Engineer: The target is a pentapeptide repeat-containing protein from Corynebacterium: MYKQTPDTWFQEFAGRDISGKDFSGYDLTGINLEASICRGCSFRGAMLAWAILHNAYMKPVIASSEQLAHCEGFEADASEAVGMSL

The starting antibody Fv, numbered sequentially along its heavy (HC) and light (LC) chains, is: VH: EVQLLESGGGLVQPGGSLRLSCAASGFTFSNYIMSWVRQAPGKGLEWVSAISPRTGRAYYADSVKGRFTISRDNSKNTLYLQMNSLRAEDTAVYYCAKLQSPYLYFDFWGQGTLVTVSS VL: DIQMTQSPSSLSASVGDRVTITCRASQSSDDPVNWYQQKPGKAPKLLIYATDNLQSGVPSRFSGSGSGTDFTLTISSLQPEDFATYYCQQFWLKKLTFGQGTKVEIK

Modelled complex:
Amino acid sequence: MYKQTPDTWFQEFAGRDISGKDFSGYDLTGINLEASICRGCSFRGAMLAWAILHNAYMKPVIASSEQLAHCEGFEADASEAVGMSL
Amino acid sequence: EVQLLESGGGLVQPGGSLRLSCAASGFTFSNYIMSWVRQAPGKGLEWVSAISPRTGRAYYADSVKGRFTISRDNSKNTLYLQMNSLRAEDTAVYYCAKLQSPYLYFDFWGQGTLVTVSS
Amino acid sequence: DIQMTQSPSSLSASVGDRVTITCRASQSSDDPVNWYQQKPGKAPKLLIYATDNLQSGVPSRFSGSGSGTDFTLTISSLQPEDFATYYCQQFWLKKLTFGQGTKVEIK
């Protein structure tokens, strides 16, 4: 069962440095992380369907390759977004 | 009670355009992903498009990308589908549907509106 | 892209029979499968979400199971009102995909 995401998170983190934040177990469907700095973030067990990752700094993160493949911008802008599967 | 009511279907020639509308009530429209799903006569269901409630980001099946545009007006509780460059294979009943996260399932559907693309 | 293949494409069964419909995804994933019922001339209706959760108002004779690539919908005791076409559906790689459908006829 997923945790409910605070409504403020959907637009709060774009362009921000949120390194090390623990997103484990949240429903992040459609969250905007565009141009954010997510180094060391955990997405363990989170839902990332249609999460927006264009220009996000995702190296390193705790996430499966499947989770990241569900995101917008993973393949196009993902040169800096490298998932570490656990 | 959740209600979804599609309108705007009809007969159109190939290459033509049509705009579908879906009036929503009985839920907080602005909180939910909304989607179009179509069904050609005698065929199965095909997902067409979805639109995020908060970012307005749109997602499309490959078969319609570049030709169809999904949009929403949260102040009017209305979902739209602008269909351009229509082809015979776009002939279908078009359903408006409410998409629930995180498991991404369609919990409520409208009755559908028929689009026929024929010379 | 993912393909969802349902089996069988159609079946005939008697009232009271146990009916099992399968849905096979072309790619293994952690993503769940959802099930819908559609009666002729009507919109689809959600039966099962997230593989094994019964939607409110759906009779308890319906159940779902599965993981990876293989998912099932089971009707424990078929009723006359269960004559319909059933669809599975999954989200994968930014797209929503339906199976081709399974038509259930009462014999």
């Amino acid at each position: 069962m997923y945790k409910q995401t605070p409504d403020t998170w959907f637009q709060e983190f774009a362009g921000r440095d949120i390194s090390g934040k623990d997103f484990s177990g949240y429903d992040l469907t459609g969250i905007n992380l565009e141009a954010s700095i997510c180094r060391g973030c955990s997405f363990r067990g989170a839902m990332l369907a249609w999460a927006i990752l264009h220009n996000a700094y995702m190296k390193p993160v705790i996430a499966s390759s499947e989770q990241l493949a569900h995101c917008e911008g993973f393949e196009a802008d993902a040169s800096e977004a490298v998932g570490m599967s656990l | 009670e959740v209600q979804l009511l599609e309108s705007g279907g009809g007969l159109v020639q190939p290459g033509g355009s049509l705009r579908l509308s879906c009036a929503a009530s009985g839920f907080t429209f602005s909180n939910y992903i909304m989607s179009w799903v179509r069904q050609a006569p005698g065929k199965g269901l095909e997902w067409v498009s979805a639109i995020s409630p908060r970012t307005g980001r749109a997602y499309y099946a490959d078969s319609v990308k570049g030709r169809f545009t999904i949009s929403r007006d949260n102040s009017k509780n209305t979902l739209y589908l602008q269909m351009n460059s229509l082809r015979a294979e776009d002939t279908a009943v078009y359903y408006c549907a409410k998409l629930q996260s995180p498991y991404l399932y369609f919990d409520f559907w409208g009755q559908g509106t028929l689009v026929t693309v024929s010379s | 892209d993912i393909q969802m293949t349902q089996s069988p494409s159609s079946l005939s069964a008697s009232v009271g029979d146990r009916v099992t419909i399968t849905c096979r995804a072309s790619q293994s994933s952690d993503d769940p499968v959802n099930w819908y019922q559609q009666k002729p001339g009507k919109a689809p209706k959600l039966l099962i979400y997230a593989t094994d959760n019964l939607q409110s108002g759906v009779p308890s004779r319906f159940s779902g199971s599965g993981s990876g690539t293989d998912f099932t919908l089971t009707i424990s005791s078929l009723q006359p009102e269960d004559f319909a076409t059933y669809y599975c559906q999954q989200f994968w790689l930014k797209k929503l995909t339906f199976g081709q459908g399974t038509k259930v006829e009462i014999k």

Analyst: Every structure and binding outcome here is computed, not measured.

Engineer: Would you expect HC P102→W with LC F91→Y to destabilise the complex?

Analyst: Yes, it is likely greatly destabilised. P102, in CDR-H3, nestles against target Y2, D27 and M47, while F91, in CDR-L3, meets target A49, W50 and H70. The mutant has no reliable pose, so crowding is only a guess.

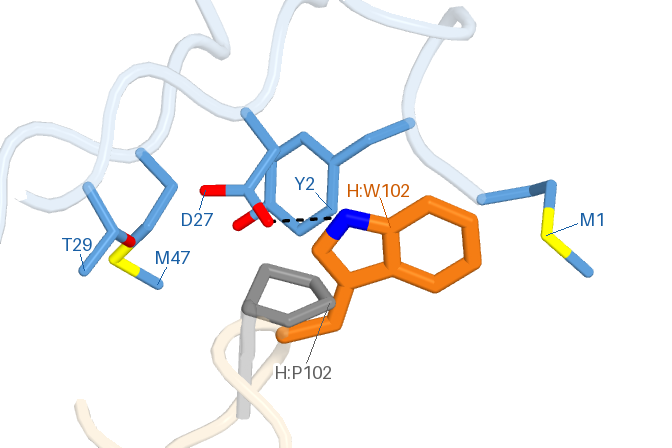
HC P102→W near target Y2, D27 and M47, with the old side chain gray, the new orange and the target blue. Here and below, any dashes link polar atoms that lie close in one sampled model; the text goes by what most predictions agree on, which may be fewer bonds.

Engineer: Rate HC T55→N with LC F91→L for affinity.

Analyst: Negative, most likely. T55, in CDR-H2, rests on target I52, and leucine removes F91's aromatic ring. Either loss could matter, but the pose is too uncertain to tell.

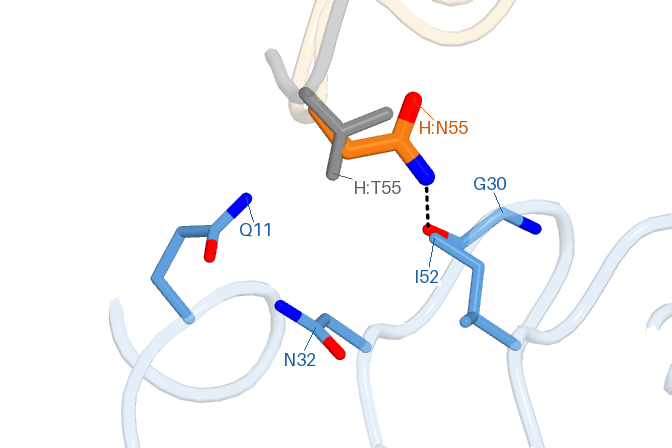
HC T55→N near target Q11 and I52.

Engineer: What's the predicted effect of HC S52→L with LC W92→N?

Analyst: Positive. Serine had no steady contact, whereas leucine reaches target G30 and W50, and HC T55 switches from target I52 to Q11. N92 largely surrenders tryptophan's packing on target E66 and H70. New hydrophobic burial may outweigh that loss. Both mutations enter the template, our running best.

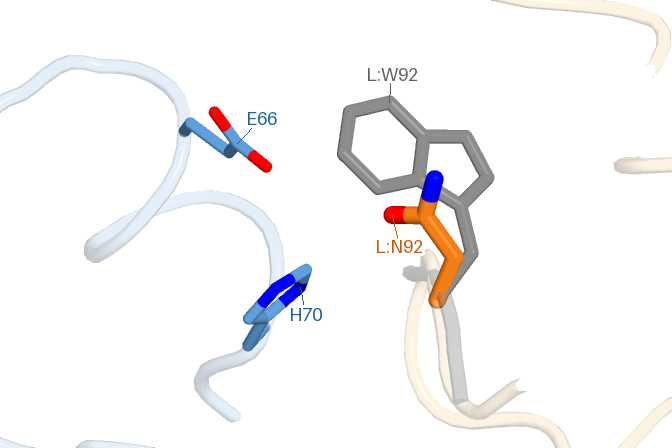
LC W92→N near target E66 and H70.

Engineer: Would HC A50→R with HC P102→I disrupt binding?

Analyst: Yes, severely, by prediction. A50 sits against target W50, where a long, charged arginine may not fit, and isoleucine lacks proline's backbone constraint. No dependable pose emerges to check either idea.

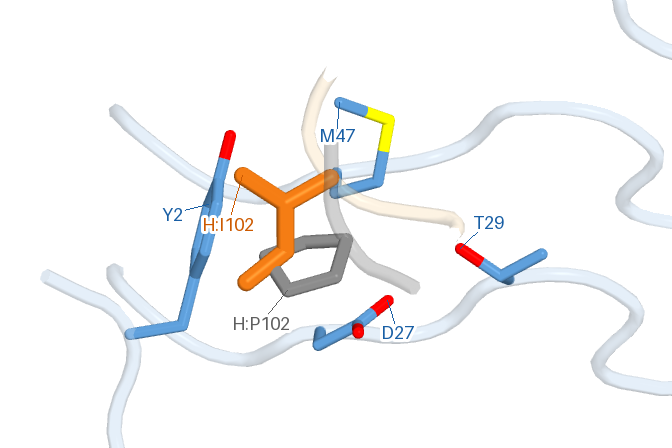
HC P102→I near target Y2, D27 and M47.

Engineer: Should HC T55→S with LC F91→Y destabilise the complex?

Analyst: Yes, it is likely destabilised. Serine loses threonine's packing on target Q11 and only grazes I52. Tyrosine keeps phenylalanine's partners, though its hydroxyl may be costly to bury.

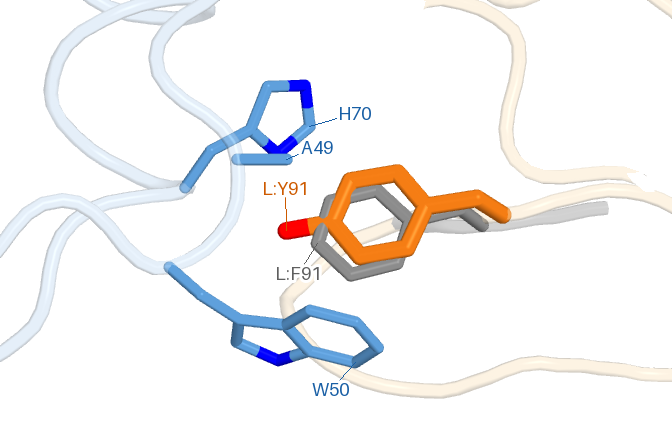
LC F91→Y near target A49, W50 and H70.

Engineer: How do HC P102→T and LC K94→I rate for affinity?

Analyst: Strongly negative, most likely. T102 gains hydrogen bonding to target D27 but leaves M47. I94 keeps the backbone bond to target W50 but loses C71 and the positive charge. The added polar contact apparently cannot compensate.

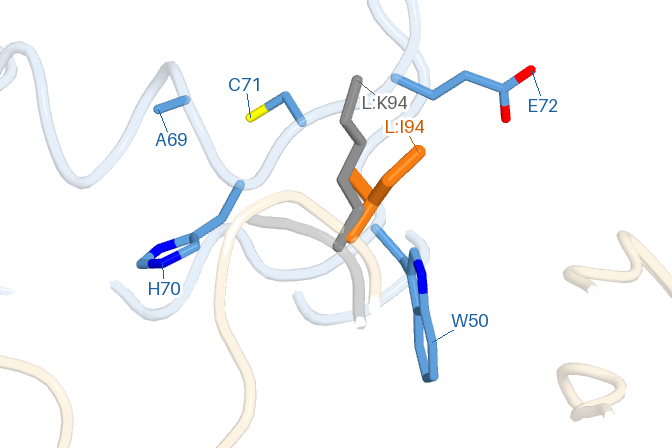
LC K94→I near target W50, H70 and C71.

Engineer: What do HC Y59→V and LC K94→R do to predicted binding?

Analyst: Positive. Valine still touches target W50, but drops tyrosine's hydrogen bonds to that residue's backbone and to E72. Arginine adds packing on target W50 and E72 and bonds to the backbone of A69 and C71, whose carbonyls should suit its guanidinium group. Both join the template.

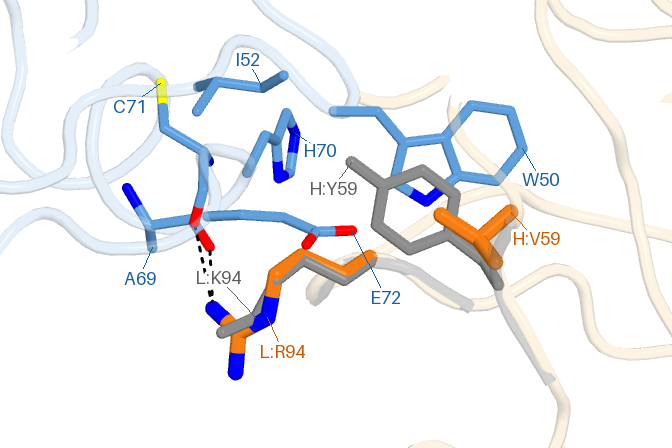
LC K94→R and HC Y59→V near target W50, A69, C71 and E72.

Engineer: Would HC L104→Q with LC D30→G disrupt binding?

Analyst: Yes, in the prediction. Glutamine trades hydrophobic contact with target M47 for a hydrogen bond to T29. Glycine, in CDR-L1, removes a negative charge near target E66, but also the packing and backbone bond there.

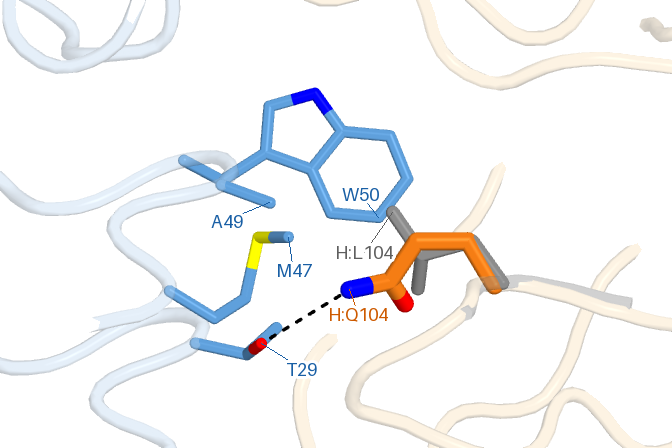
HC L104→Q near target T29 and M47.

Engineer: Do you expect HC T55→L with LC S29→Y to destabilise the complex?

Analyst: Yes, it is likely less stable. Leucine retains target Q11, and tyrosine adds packing on E66 and A69. However, LC D30 loses its backbone bond to target E66, so the bulky ring may displace the loop.

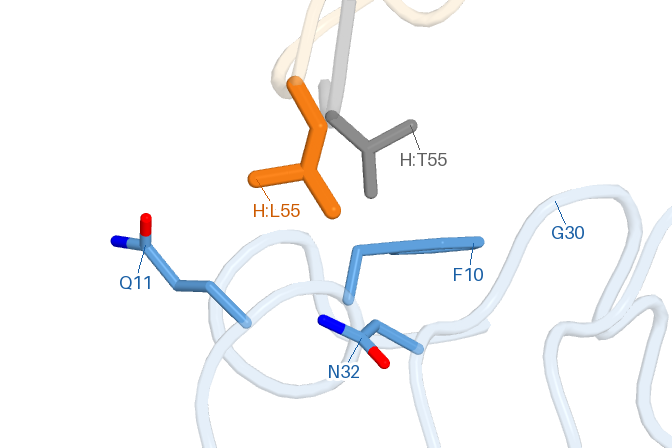
HC T55→L near target F10 and Q11.

Engineer: Rate HC R54→G with LC L96→A for affinity.

Analyst: Very negative, most likely. Glycine forfeits a salt bridge to target D7 and packing on F10, while alanine no longer reaches target W50. Separate patches lose support at once.

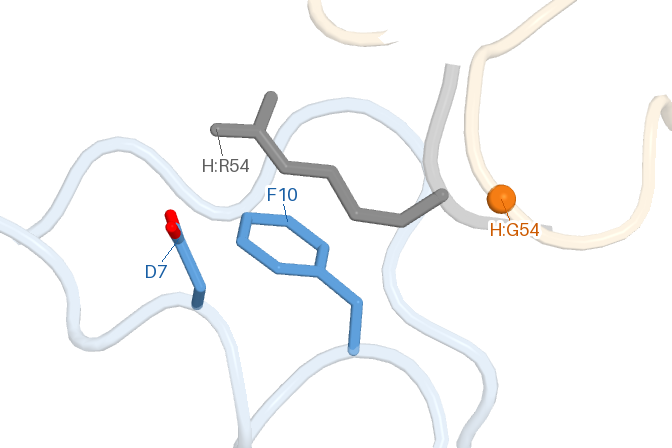
HC R54→G near target D7 and F10.

Engineer: And the predicted effect of LC D31→F with LC L93→H?

Analyst: Neutral. Phenylalanine exchanges a hydrogen bond to target H70, and a like charge near E66, for packing on M47 and H70. Histidine contacts target A69 and bonds to H70 through its backbone, where leucine only brushed them. The trades may cancel, and the template stays.

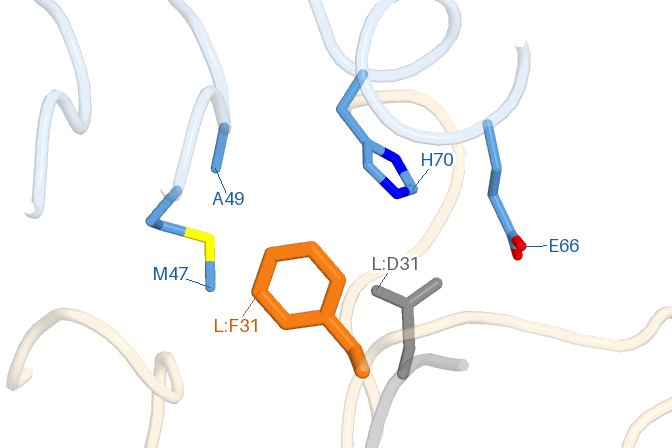
LC D31→F near target M47, E66 and H70.

Engineer: Would HC L52→N with LC L93→I disrupt binding?

Analyst: Yes, modelled binding weakens. Asparagine loses target W50 and scarcely reaches G30, although I93 gains a backbone bond to target H70. That supports a hydrophobic side chain at HC 52.

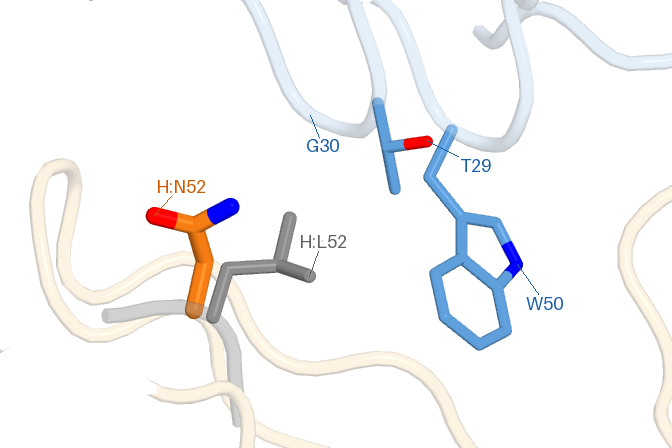
HC L52→N near target G30 and W50.

Engineer: Would HC S101→G with HC Y103→L destabilise the complex?

Analyst: Yes, probably by a lot. Glycine gives up serine's hydrogen bond to target D27 and its contact with T29. Leucine loses tyrosine's packing on target Y2, so CDR-H3 appears to loosen on both sides of its proline.

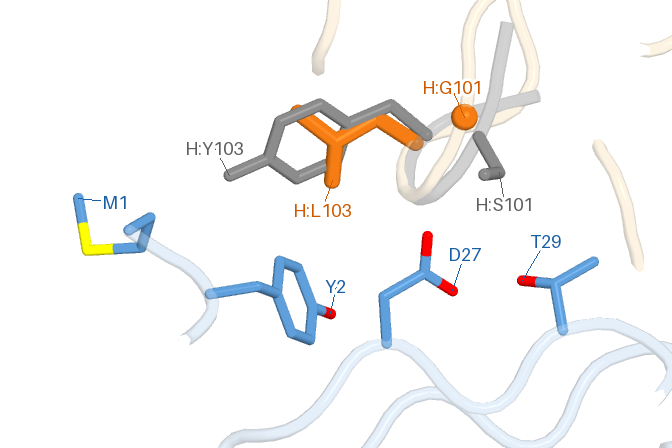
HC S101→G and Y103→L near target Y2, D27 and T29.

Engineer: Rate HC R57→V with LC L93→M for affinity.

Analyst: Null, most likely. Valine keeps contact with target I52 without arginine's salt bridge to E72, and M93 makes the backbone bond to target H70. The bridge seems dispensable, or its loss is offset. Neither mutation is kept.

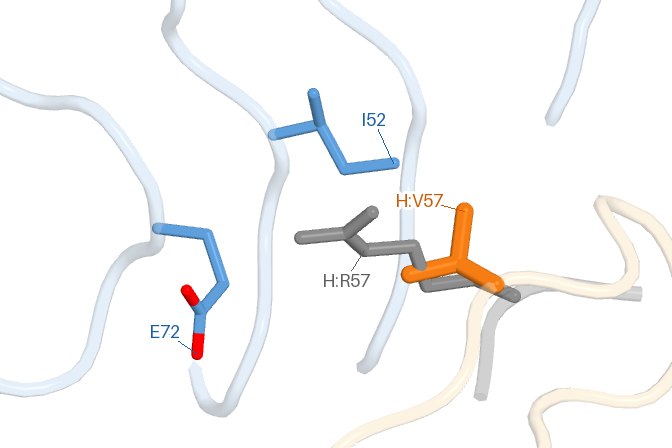
HC R57→V near target I52 and E72.

Engineer: What's the predicted effect of HC R54→Y with LC L93→K?

Analyst: Positive. Tyrosine replaces the salt bridge to target D7 with hydrogen bonding and packing, keeps F10, and adds a backbone bond to Q11. A polar aromatic seems well suited to this helix. Lysine contacts target A69 and H70 much as histidine did, though its charge might also help on this acidic target. Both enter the template.

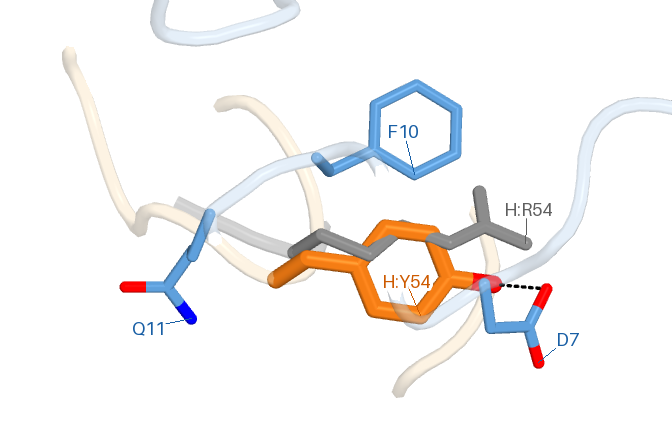
HC R54→Y near target D7, F10 and Q11.

Engineer: Would HC N31→S with HC V59→Y disrupt binding?

Analyst: No, predicted binding looks undisturbed, and the template stands. Neither residue at HC 31 engages the target steadily. Tyrosine regains its hydrogen bond to target E72 without evident benefit, hinting that LC R94 drove the earlier gain it shared with valine.

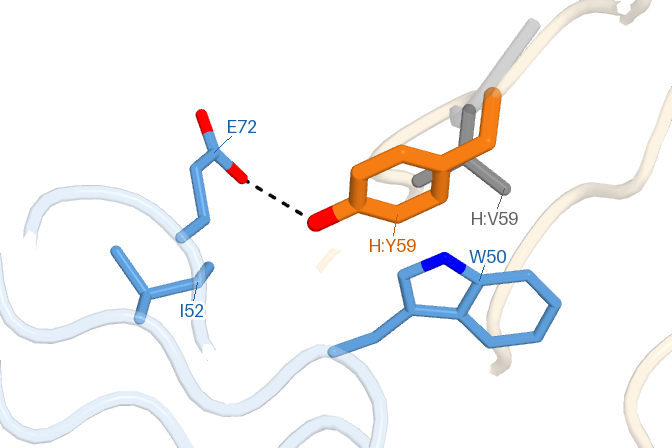
HC V59→Y near target W50 and E72.

Engineer: Would you expect HC S101→Q with LC R94→L to destabilise the complex?

Analyst: Yes, it is likely much less stable. Glutamine still bonds to target D27 but loses T29. Leucine preserves arginine's packing, yet cannot donate the side-chain hydrogen bonds to the target backbone at A69 and C71. Either change could be responsible.

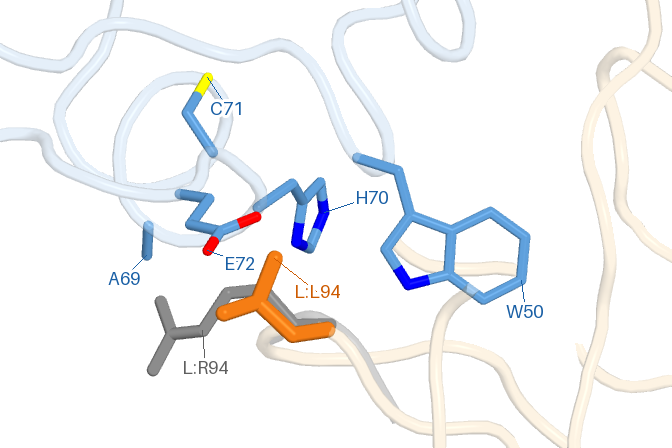
LC R94→L near target A69, C71 and E72.

Engineer: Rate HC V59→Y with LC D30→E for affinity.

Analyst: Null, most likely, so neither is kept. Tyrosine again reaches target E72. Glutamate preserves aspartate's packing, backbone bond and like charge at target E66, so little changes chemically.

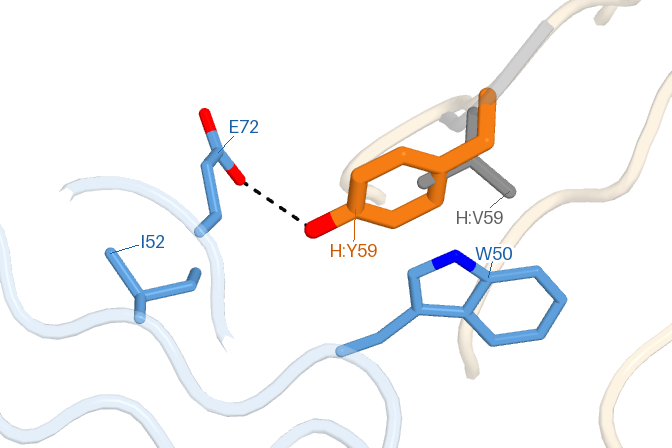
HC V59→Y near target W50 and E72.

Engineer: Which design is best overall?

Analyst: The template carrying HC S52→L, R54→Y and Y59→V with LC W92→N, L93→K and K94→R. Its modelled interface is confident, and it is predicted to bind far better than the start: VH: EVQLLESGGGLVQPGGSLRLSCAASGFTFSNYIMSWVRQAPGKGLEWVSAILPYTGRAVYADSVKGRFTISRDNSKNTLYLQMNSLRAEDTAVYYCAKLQSPYLYFDFWGQGTLVTVSS VL: DIQMTQSPSSLSASVGDRVTITCRASQSSDDPVNWYQQKPGKAPKLLIYATDNLQSGVPSRFSGSGSGTDFTLTISSLQPEDFATYYCQQFNKRKLTFGQGTKVEIK

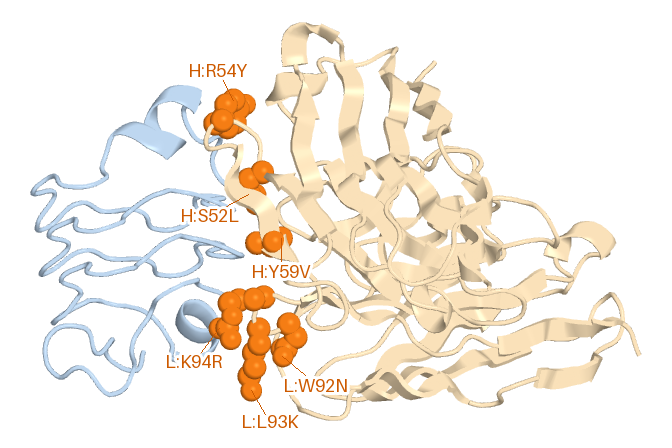
The final complex, with the target pale blue, the binder pale orange and side chains changed from the start as orange spheres.

Engineer: What does this target want from a binder?

Analyst: The predictions favor a hydrophobic surround for target W50, built from HC W47, A50, L52, V59 and L99 with LC F91 and L96. They favor arginine at LC 94 for the target backbone at A69 and C71, and tyrosine at HC 54 for target D7, F10 and Q11. HC S101, P102 and Y103 supply a small hydrogen-bond donor, a rigid ring and an aromatic against target Y2, D27, T29 and M47.

HC 57 and 59 and LC 31 and 93 look more tolerant. Mutations came in pairs, so individual blame is uncertain, but the predictions discourage replacing HC T55, HC P102 or LC F91, putting an aliphatic residue at LC 94, and stripping contacting side chains down to glycine or alanine.